# Covering a helix and loop patch on a histidine phosphatase family protein

The binder covers a patch where helices meet loops and the edge of a strand. Greasy side chains fill its middle, while charged and polar groups lie around them. The target is a histidine phosphatase family protein from Pseudomonadota, and the binder is a nanobody of 112 residues. Nothing here was tested at the bench: the structures, like every effect on binding, are a model's predictions.

Target sequence: MTGILFLRHGPTDWNAEGRVQGQTDVPLNDAGRRSVRTWRLPHYAADWEWHASPLQRAVETAVLLGADPAHLKLDDRLKEIDWGDWEGAILKKLRAEQGETLRRIEARGLDMAPPNGESPRQLTERLAGWLAEAAARRRDICTVCHAGVLRGAYTLATGWDMRRAAPLERGHAWAHLYTLAEDGALTPEALNIRLAASEPPSGYDR

Starting nanobody: EVQLVESGGGLVQAGGSLRLSCVASGITISSSFNAWYRQPPGNERDWVATILPGGTIYADSVKGRFTVSRDNAKNTLYLQMNSLEPEDTATYYCWDQKVQIWGQGTLVTVSS

Here is the predicted structure of the unmutated complex.
Amino acid sequence: MTGILFLRHGPTDWNAEGRVQGQTDVPLNDAGRRSVRTWRLPHYAADWEWHASPLQRAVETAVLLGADPAHLKLDDRLKEIDWGDWEGAILKKLRAEQGETLRRIEARGLDMAPPNGESPRQLTERLAGWLAEAAARRRDICTVCHAGVLRGAYTLATGWDMRRAAPLERGHAWAHLYTLAEDGALTPEALNIRLAASEPPSGYDR
Amino acid sequence: EVQLVESGGGLVQAGGSLRLSCVASGITISSSFNAWYRQPPGNERDWVATILPGGTIYADSVKGRFTVSRDNAKNTLYLQMNSLEPEDTATYYCWDQKVQIWGQGTLVTVSS
């Protein structure tokens, strides 16, 4: 049994603009870098092994938090959900133009998928594969990733179907601790850990 | 063959400046993230700075004095070092994440 801490990358311009990011390689903005520099990991995670999504917003967040780039482990399975044709779109505009269609897609929970994208179920499958490999290392792990991956980890740990609200903070400056079993299974240990001393209210981010 | 070759090291007085170069061959540095490290004599390697396509990050000990830049046309990474102090004395290495290789290093000596 080892510990695994999940946290989301810092803010980007596309977060501020309400644009769907997915696997588009959007960098942190200056406000995001300043925000991440104020974050404090739990003391127990200070020497944990660093993993991250290879998307630069996650890599930069990890390095700003103290990860040594030469020892930072990157894996494509930690990338954000592929939002396909919706990437770059302003979410409010997309909802206004496709409200009924989008609502029906979202009602599918784990099986919702944008055109030419992936479903949360597909994300949980690649995440589970990574967790099995990570567990074999028998190291405590700190992982910088994305909102979709946080939702995926919670799904794997609890059986959440994404059809109801979950008590999971997915915004910036939150971290989530799980116990990682030798077979890769997750058990929630401490969710919704605050990384910043004060934070503005986070909107619902996707 | 994939190589990173550092150059530009030498002896400089405290308060001085020096510019290091890291020329890459066999890989394209613009599609990767790169870092500068340094190893002071008799000590462990320390991280200095990281460059990503979207920005740069510096260790606290060099922030405001050192600047990393990249010339994509020359496939070259630079480290501009200003206001040098004796504790900056080290062998400086560049590193590429994509192929996870190091250069051979260039020695910088800062005299008091």

Residues are numbered straight along each chain. In the starting nanobody, CDR1 residue F33 lay against the target's V59 and L74. CDR2 followed the target helix: L52 packed on V59 and E60, P53 on Q56, and I57 on E60, V63 and L64. In CDR3, W95 covered P69 and A70, while Q97 reached L74. The framework helped too, with Y37 bonded to D68 and to the backbone of A70, W47 against V63 and P69, and W102 against A70.

## CDR1 and CDR2 over the target helix

The first mutant combined F33L, L52R and G54D. The old F33 and L52 supplied greasy contact around V59, and G54 made hydrogen bonds through its backbone to R33 and Q56. The mutant was less likely to bind, by the model, so the starting design remained the baseline. None of the three new side chains could be placed with confidence. One possible reason is that a charged arginine is a poor substitute for leucine beside V59, but the swaps were not separated.

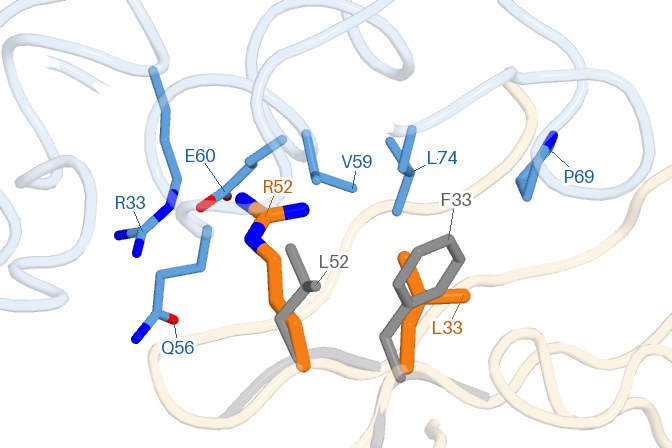
Close-up of F33L and L52R laid onto the earlier design's pose, with the old side chains gray, the new ones orange and target residues including V59, E60 and L74 blue. Each close-up shows one of several predicted models, with close polar atoms joined by dashes; a bond that most other predictions lack is treated as absent in the text.

The next mutant carried L52Y, P53K and G55T. Before it, L52 packed on V59 and E60, P53 packed on Q56, and G55 only grazed R33. Computed binding went up by a wide margin, and all three swaps entered the baseline. Y52 now packed on P54, Q56 and V59 and bonded to the backbone of P54. K53 formed a salt bridge with D25, and T55 bonded to Q56 and packed on E60. The likely gain was polar and charged partners for a mixed surface, though the share of each swap is unknown.

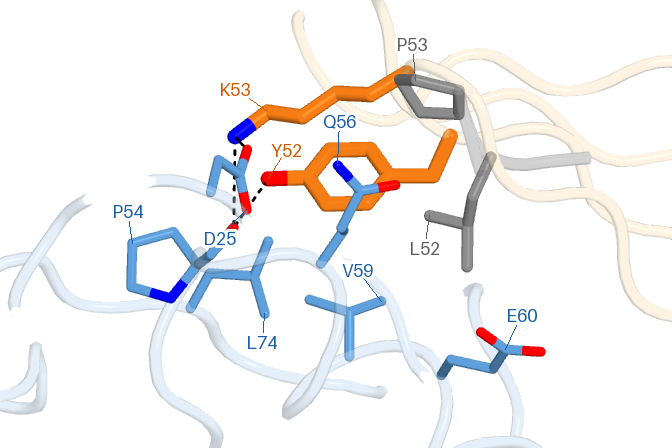
Close-up of L52Y and P53K beside target residues D25, P54, Q56 and V59.

K53D, T55V and W95P were then made together. They replaced the lysine paired with D25, the threonine bonded to Q56, and the tryptophan lying on P69 and A70. This mutant was expected to be a far weaker binder, and the baseline stood. The model gave no trustworthy position for any of the new side chains. Placing an aspartate where lysine had faced D25 probably swapped attraction for repulsion, although the other two changes may have contributed.

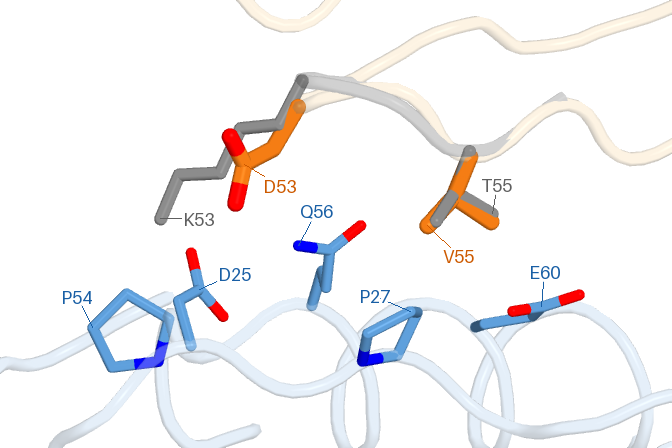
Close-up of K53D and T55V laid onto the earlier design's pose, near target residues D25, Q56 and E60.

Another CDR2 mutant joined T50I, Y52F and Y58R. T50 had touched P69 only lightly, Y52 was bonded to the backbone of P54, and Y58 sat near R37 with little contact. Computed binding went down, leaving the baseline unchanged. I50 gained packing on V63 and P69, but F52 kept only the packing of its predecessor, and R58 found no lasting contact. K53 also lost its packing on Q56, and T55 its packing on E60. Phenylalanine has no hydroxyl to replace the tyrosine's bond, a plausible part of the loss.

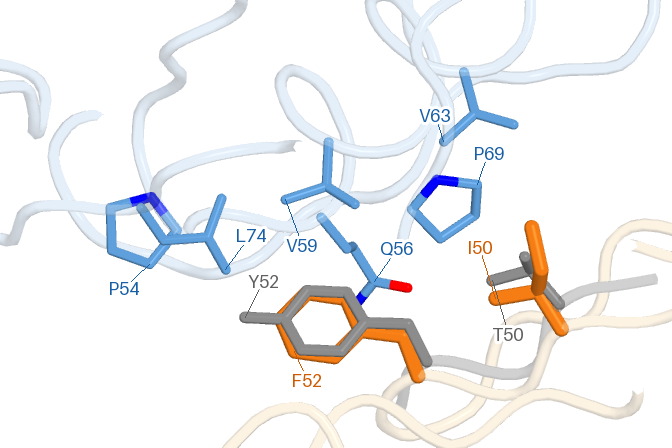
Close-up of T50I and Y52F with target residues P54, Q56, V63 and P69.

## The greasy contacts of positions 33 and 50

F33W was a single swap. In the baseline, F33 packed on V59, P69, L72 and L74. The mutant was expected to be a weaker binder, so F33 stayed. W33 touched the same four residues, so the contacts do not explain the drop; tryptophan's greater bulk may have fitted less comfortably.

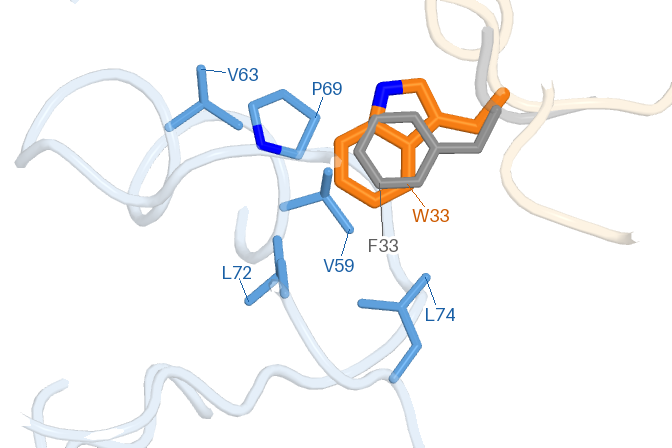
Close-up of F33W among target residues V59, P69, L72 and L74.

T50Q was also tested alone, at a position where threonine made only light contact with P69. By the model, this mutant was much less likely to bind, and T50 was kept. Q50 had no reliably predicted position. A longer polar side chain may have been poorly suited to the greasy surroundings of V63 and P69.

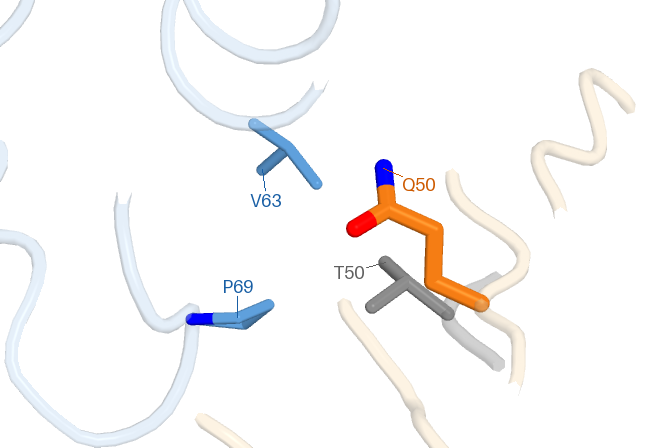
Close-up of T50Q near target residues V63 and P69.

## The CDR2 loop along P54, Q56 and E60

Y52F returned in a mutant with T55L and W95F. The residues being replaced were bonded to the backbone of P54 (Y52), bonded to Q56 (T55), and packed on P69 and A70 (W95). Computed binding fell, and the baseline held. F52 now packed only on V59, L55 packed on Q56 and E60 without the bond, and F95 kept A70 but not P69. N97 did not yet exist; it was Q97 that gained a bond to the backbone of L72. The lost polar bonds and smaller aromatic surface probably outweighed that gain, but no single swap can be blamed.

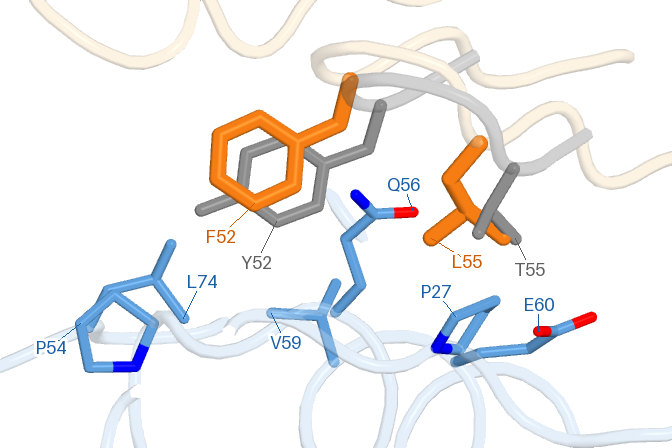
Close-up of Y52F and T55L with target residues P54, Q56, V59 and E60.

Y52W tested the same position by itself, replacing a tyrosine that packed on P54, Q56 and V59 and bonded to the backbone of P54. It was predicted to bind less well, and Y52 remained. W52 preserved all of those contacts, and T55 even gained packing and a backbone bond to Q56. The contact list therefore gives no reason for the loss, though the larger ring system may have been harder to accommodate.

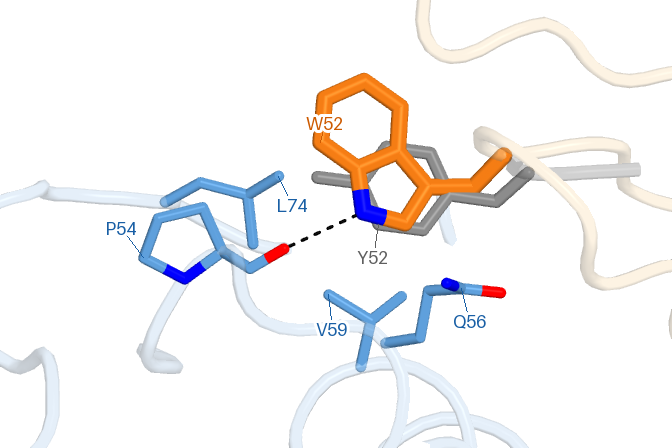
Close-up of Y52W beside target residues P54, Q56 and V59.

G54T changed a glycine that only brushed Q56. Computed binding went up, and T54 joined the baseline. T54 bonded to Q56 through both its backbone and its side chain. The likely benefit was a hydroxyl group, absent from glycine, facing a polar partner.

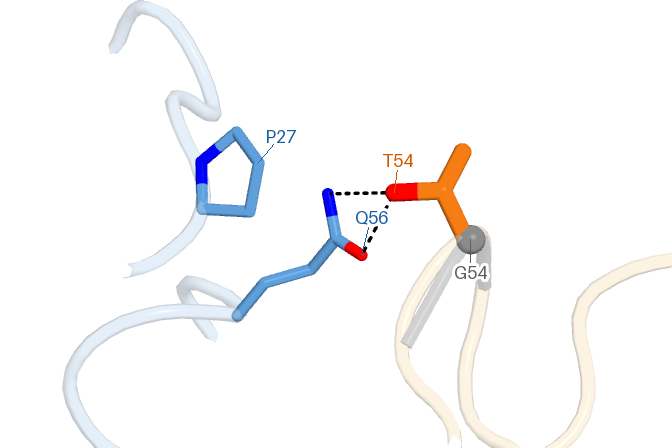
Close-up of G54T facing target residue Q56.

Y52W then appeared with K53S and I57Y. Y52 held the P54 backbone, K53 paired with D25, and I57 packed on E60, V63 and L64. The mutant was expected to be a much weaker binder and was set aside. None of the replacements settled into a confident position. Serine carries no charge to pair with D25, which may account for some of the damage, but the three effects cannot be divided.

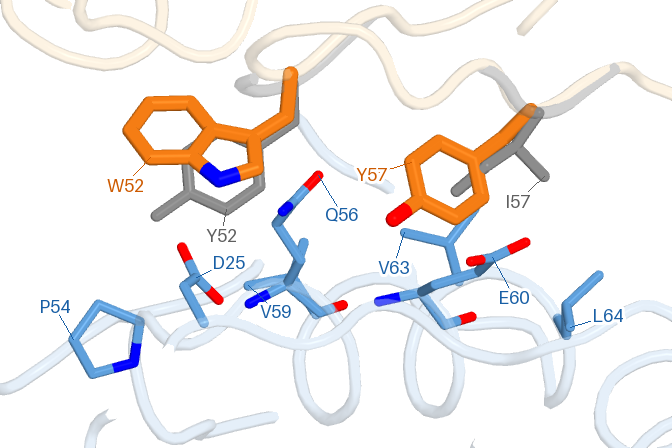
Close-up of Y52W and I57Y laid onto the earlier design's pose, near target residues P54, V59, E60 and V63.

## CDR3 and CDR1 around P69, L72 and L74

Q97N shortened a CDR3 side chain that made only light contact with L72 and L74. The mutant was more likely to bind, by the model, and N97 became part of the baseline. Its own contacts stayed light, now including P69, while Y37 gained packing on A70. These small changes explain little; the shorter side chain may simply have fitted better.

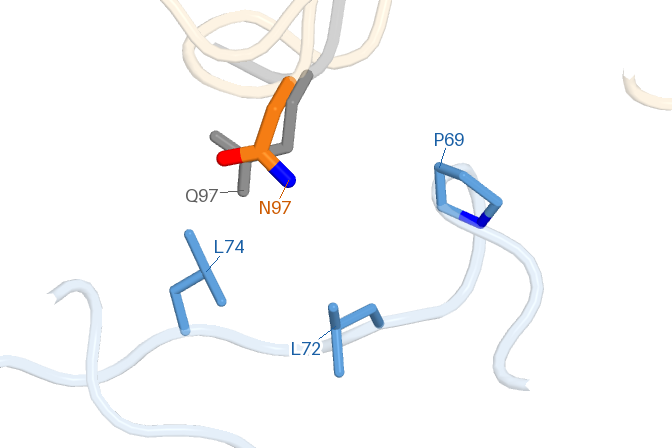
Close-up of Q97N near target residues P69, L72 and L74.

The following mutant brought together F33L, N34L and T56R. F33 packed on V59, P69, L72 and L74, N34 had no steady target contact, and T56 only skimmed E60. Computed binding rose, and the trio was carried forward. L33 packed on V59 alone, while L34 and R56 made no steady contact. Elsewhere, N97 gained side-chain bonds to the backbones of P69 and L72, and K53 gained one to that of P54. The smaller L33 may have left room for N97 to settle, but the trio was never separated.

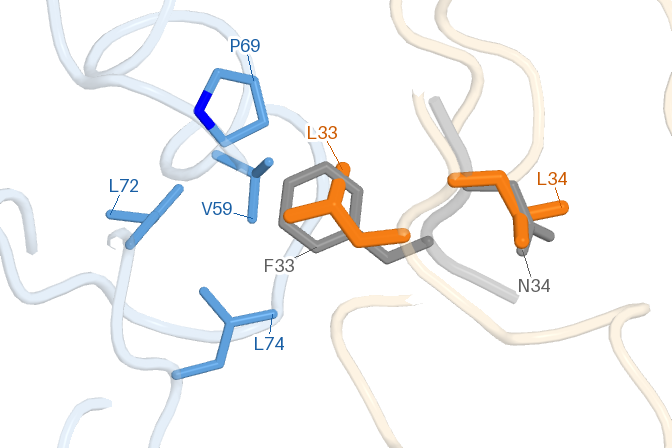
Close-up of F33L and N34L with target residues V59, P69, L72 and L74.

N97I replaced the asparagine bonded to those two backbones. The predicted loss of binding was large, and N97 stayed. I97 packed on L74, but L33 lost its packing on V59 and K53 its bond to P54. Isoleucine's side chain cannot form hydrogen bonds, which probably explains much of the fall.

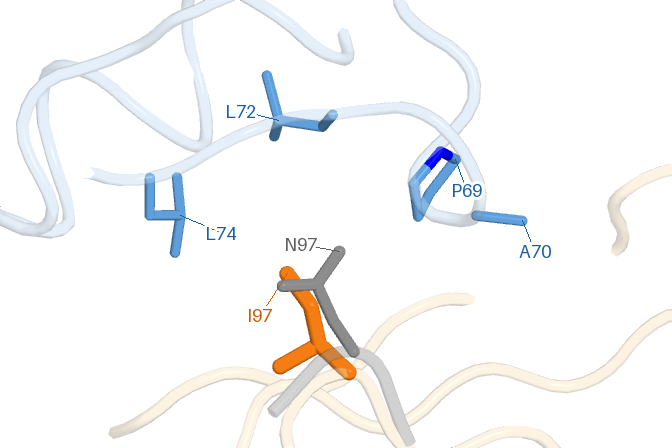
Close-up of N97I near target residues P69, L72 and L74.

L33V trimmed the leucine packed on V59. This mutant was expected to be a weaker binder, so L33 was retained. V33 only skimmed V59 and L74, and K53 again lost its bond to P54. The shorter side chain probably filled the space less well.

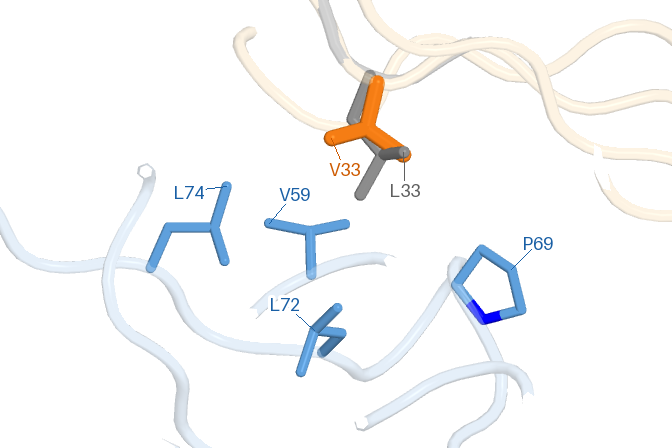
Close-up of L33V near target residues V59, L72 and L74.

L33Y went the other way in size, from the same leucine on V59. Computed binding dropped sharply, and the baseline was unchanged. Y33 packed on V59, P69, L72 and L74, yet N97 lost both backbone bonds and K53 lost its own. Added bulk may have disturbed these neighbors, making wider contact a poor bargain.

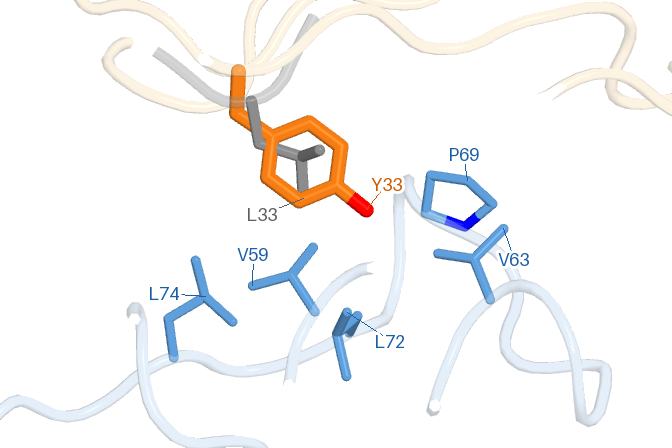
Close-up of L33Y among target residues V59, P69, L72 and L74.

T50V, T54G and N97R were tried as one mutant. T50 touched P69 lightly, T54 bonded to Q56 through backbone and side chain, and N97 held the backbones of P69 and L72. The model predicted weaker binding, and none of the swaps was kept. V50 packed on P69, G54 retained only its backbone bond, and R97 packed on L74 without the earlier bonds; L33 also lost V59. Fewer polar bonds are a reasonable explanation, though not one that separates the swaps.

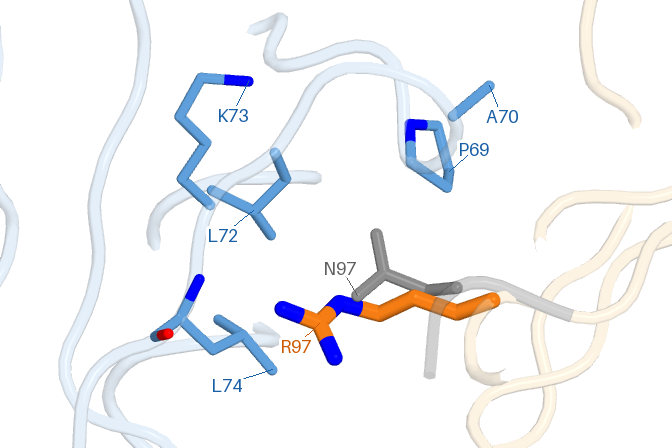
Close-up of N97R near target residues P69, L72 and L74.

## The complete interface

The best design overall was the mutant that introduced L33, L34 and R56, built on Y52, K53, T54, T55 and N97. It was predicted to bind far more strongly than the starting nanobody.

Final nanobody: EVQLVESGGGLVQAGGSLRLSCVASGITISSSLLAWYRQPPGNERDWVATIYKTTRIYADSVKGRFTVSRDNAKNTLYLQMNSLEPEDTATYYCWDNKVQIWGQGTLVTVSS

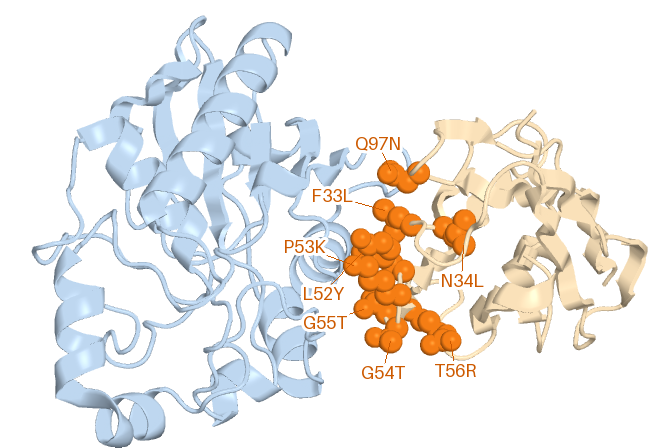
The whole final complex, with the target pale blue, the binder pale orange and the side chains that differ from the start shown as orange spheres.

## What this target wants from a binder

The predictions favor a CDR2 that matches the polar edge of the helix. Position 52 suits tyrosine: tryptophan alone was worse, and phenylalanine lost ground in both combinations that included it. Position 53 favors lysine, whose positive charge can meet D25; aspartate and serine both accompanied large losses, but never alone. Threonine at 54 offers a side-chain bond to Q56 and was supported by a single swap. Threonine at 55 looks useful for the same partner, though its evidence comes only from combinations.

Near V59, position 33 favors a medium-sized greasy side chain. With leucine in place, both valine and tyrosine were worse; with phenylalanine in place, tryptophan was worse. Leucine's advantage over phenylalanine remains tied to its companions. Position 97 favors a short polar side chain such as asparagine, able to bond to the backbones of P69 and L72. Isoleucine there was clearly unfavorable, and arginine fared poorly in company.

Threonine at 50 is best left alone: glutamine was much worse, and isoleucine and valine appeared only in losing combinations. W95 and I57 are also sensible to keep for their broad greasy contacts, although their replacements were never isolated. Y37, W47 and W102 support the interface from the framework but were not varied. Above all, the predictions warn against negative charge facing D25, bulk at position 33 that accompanies lost bonds nearby, and extra greasy contact bought at the price of well-placed polar bonds.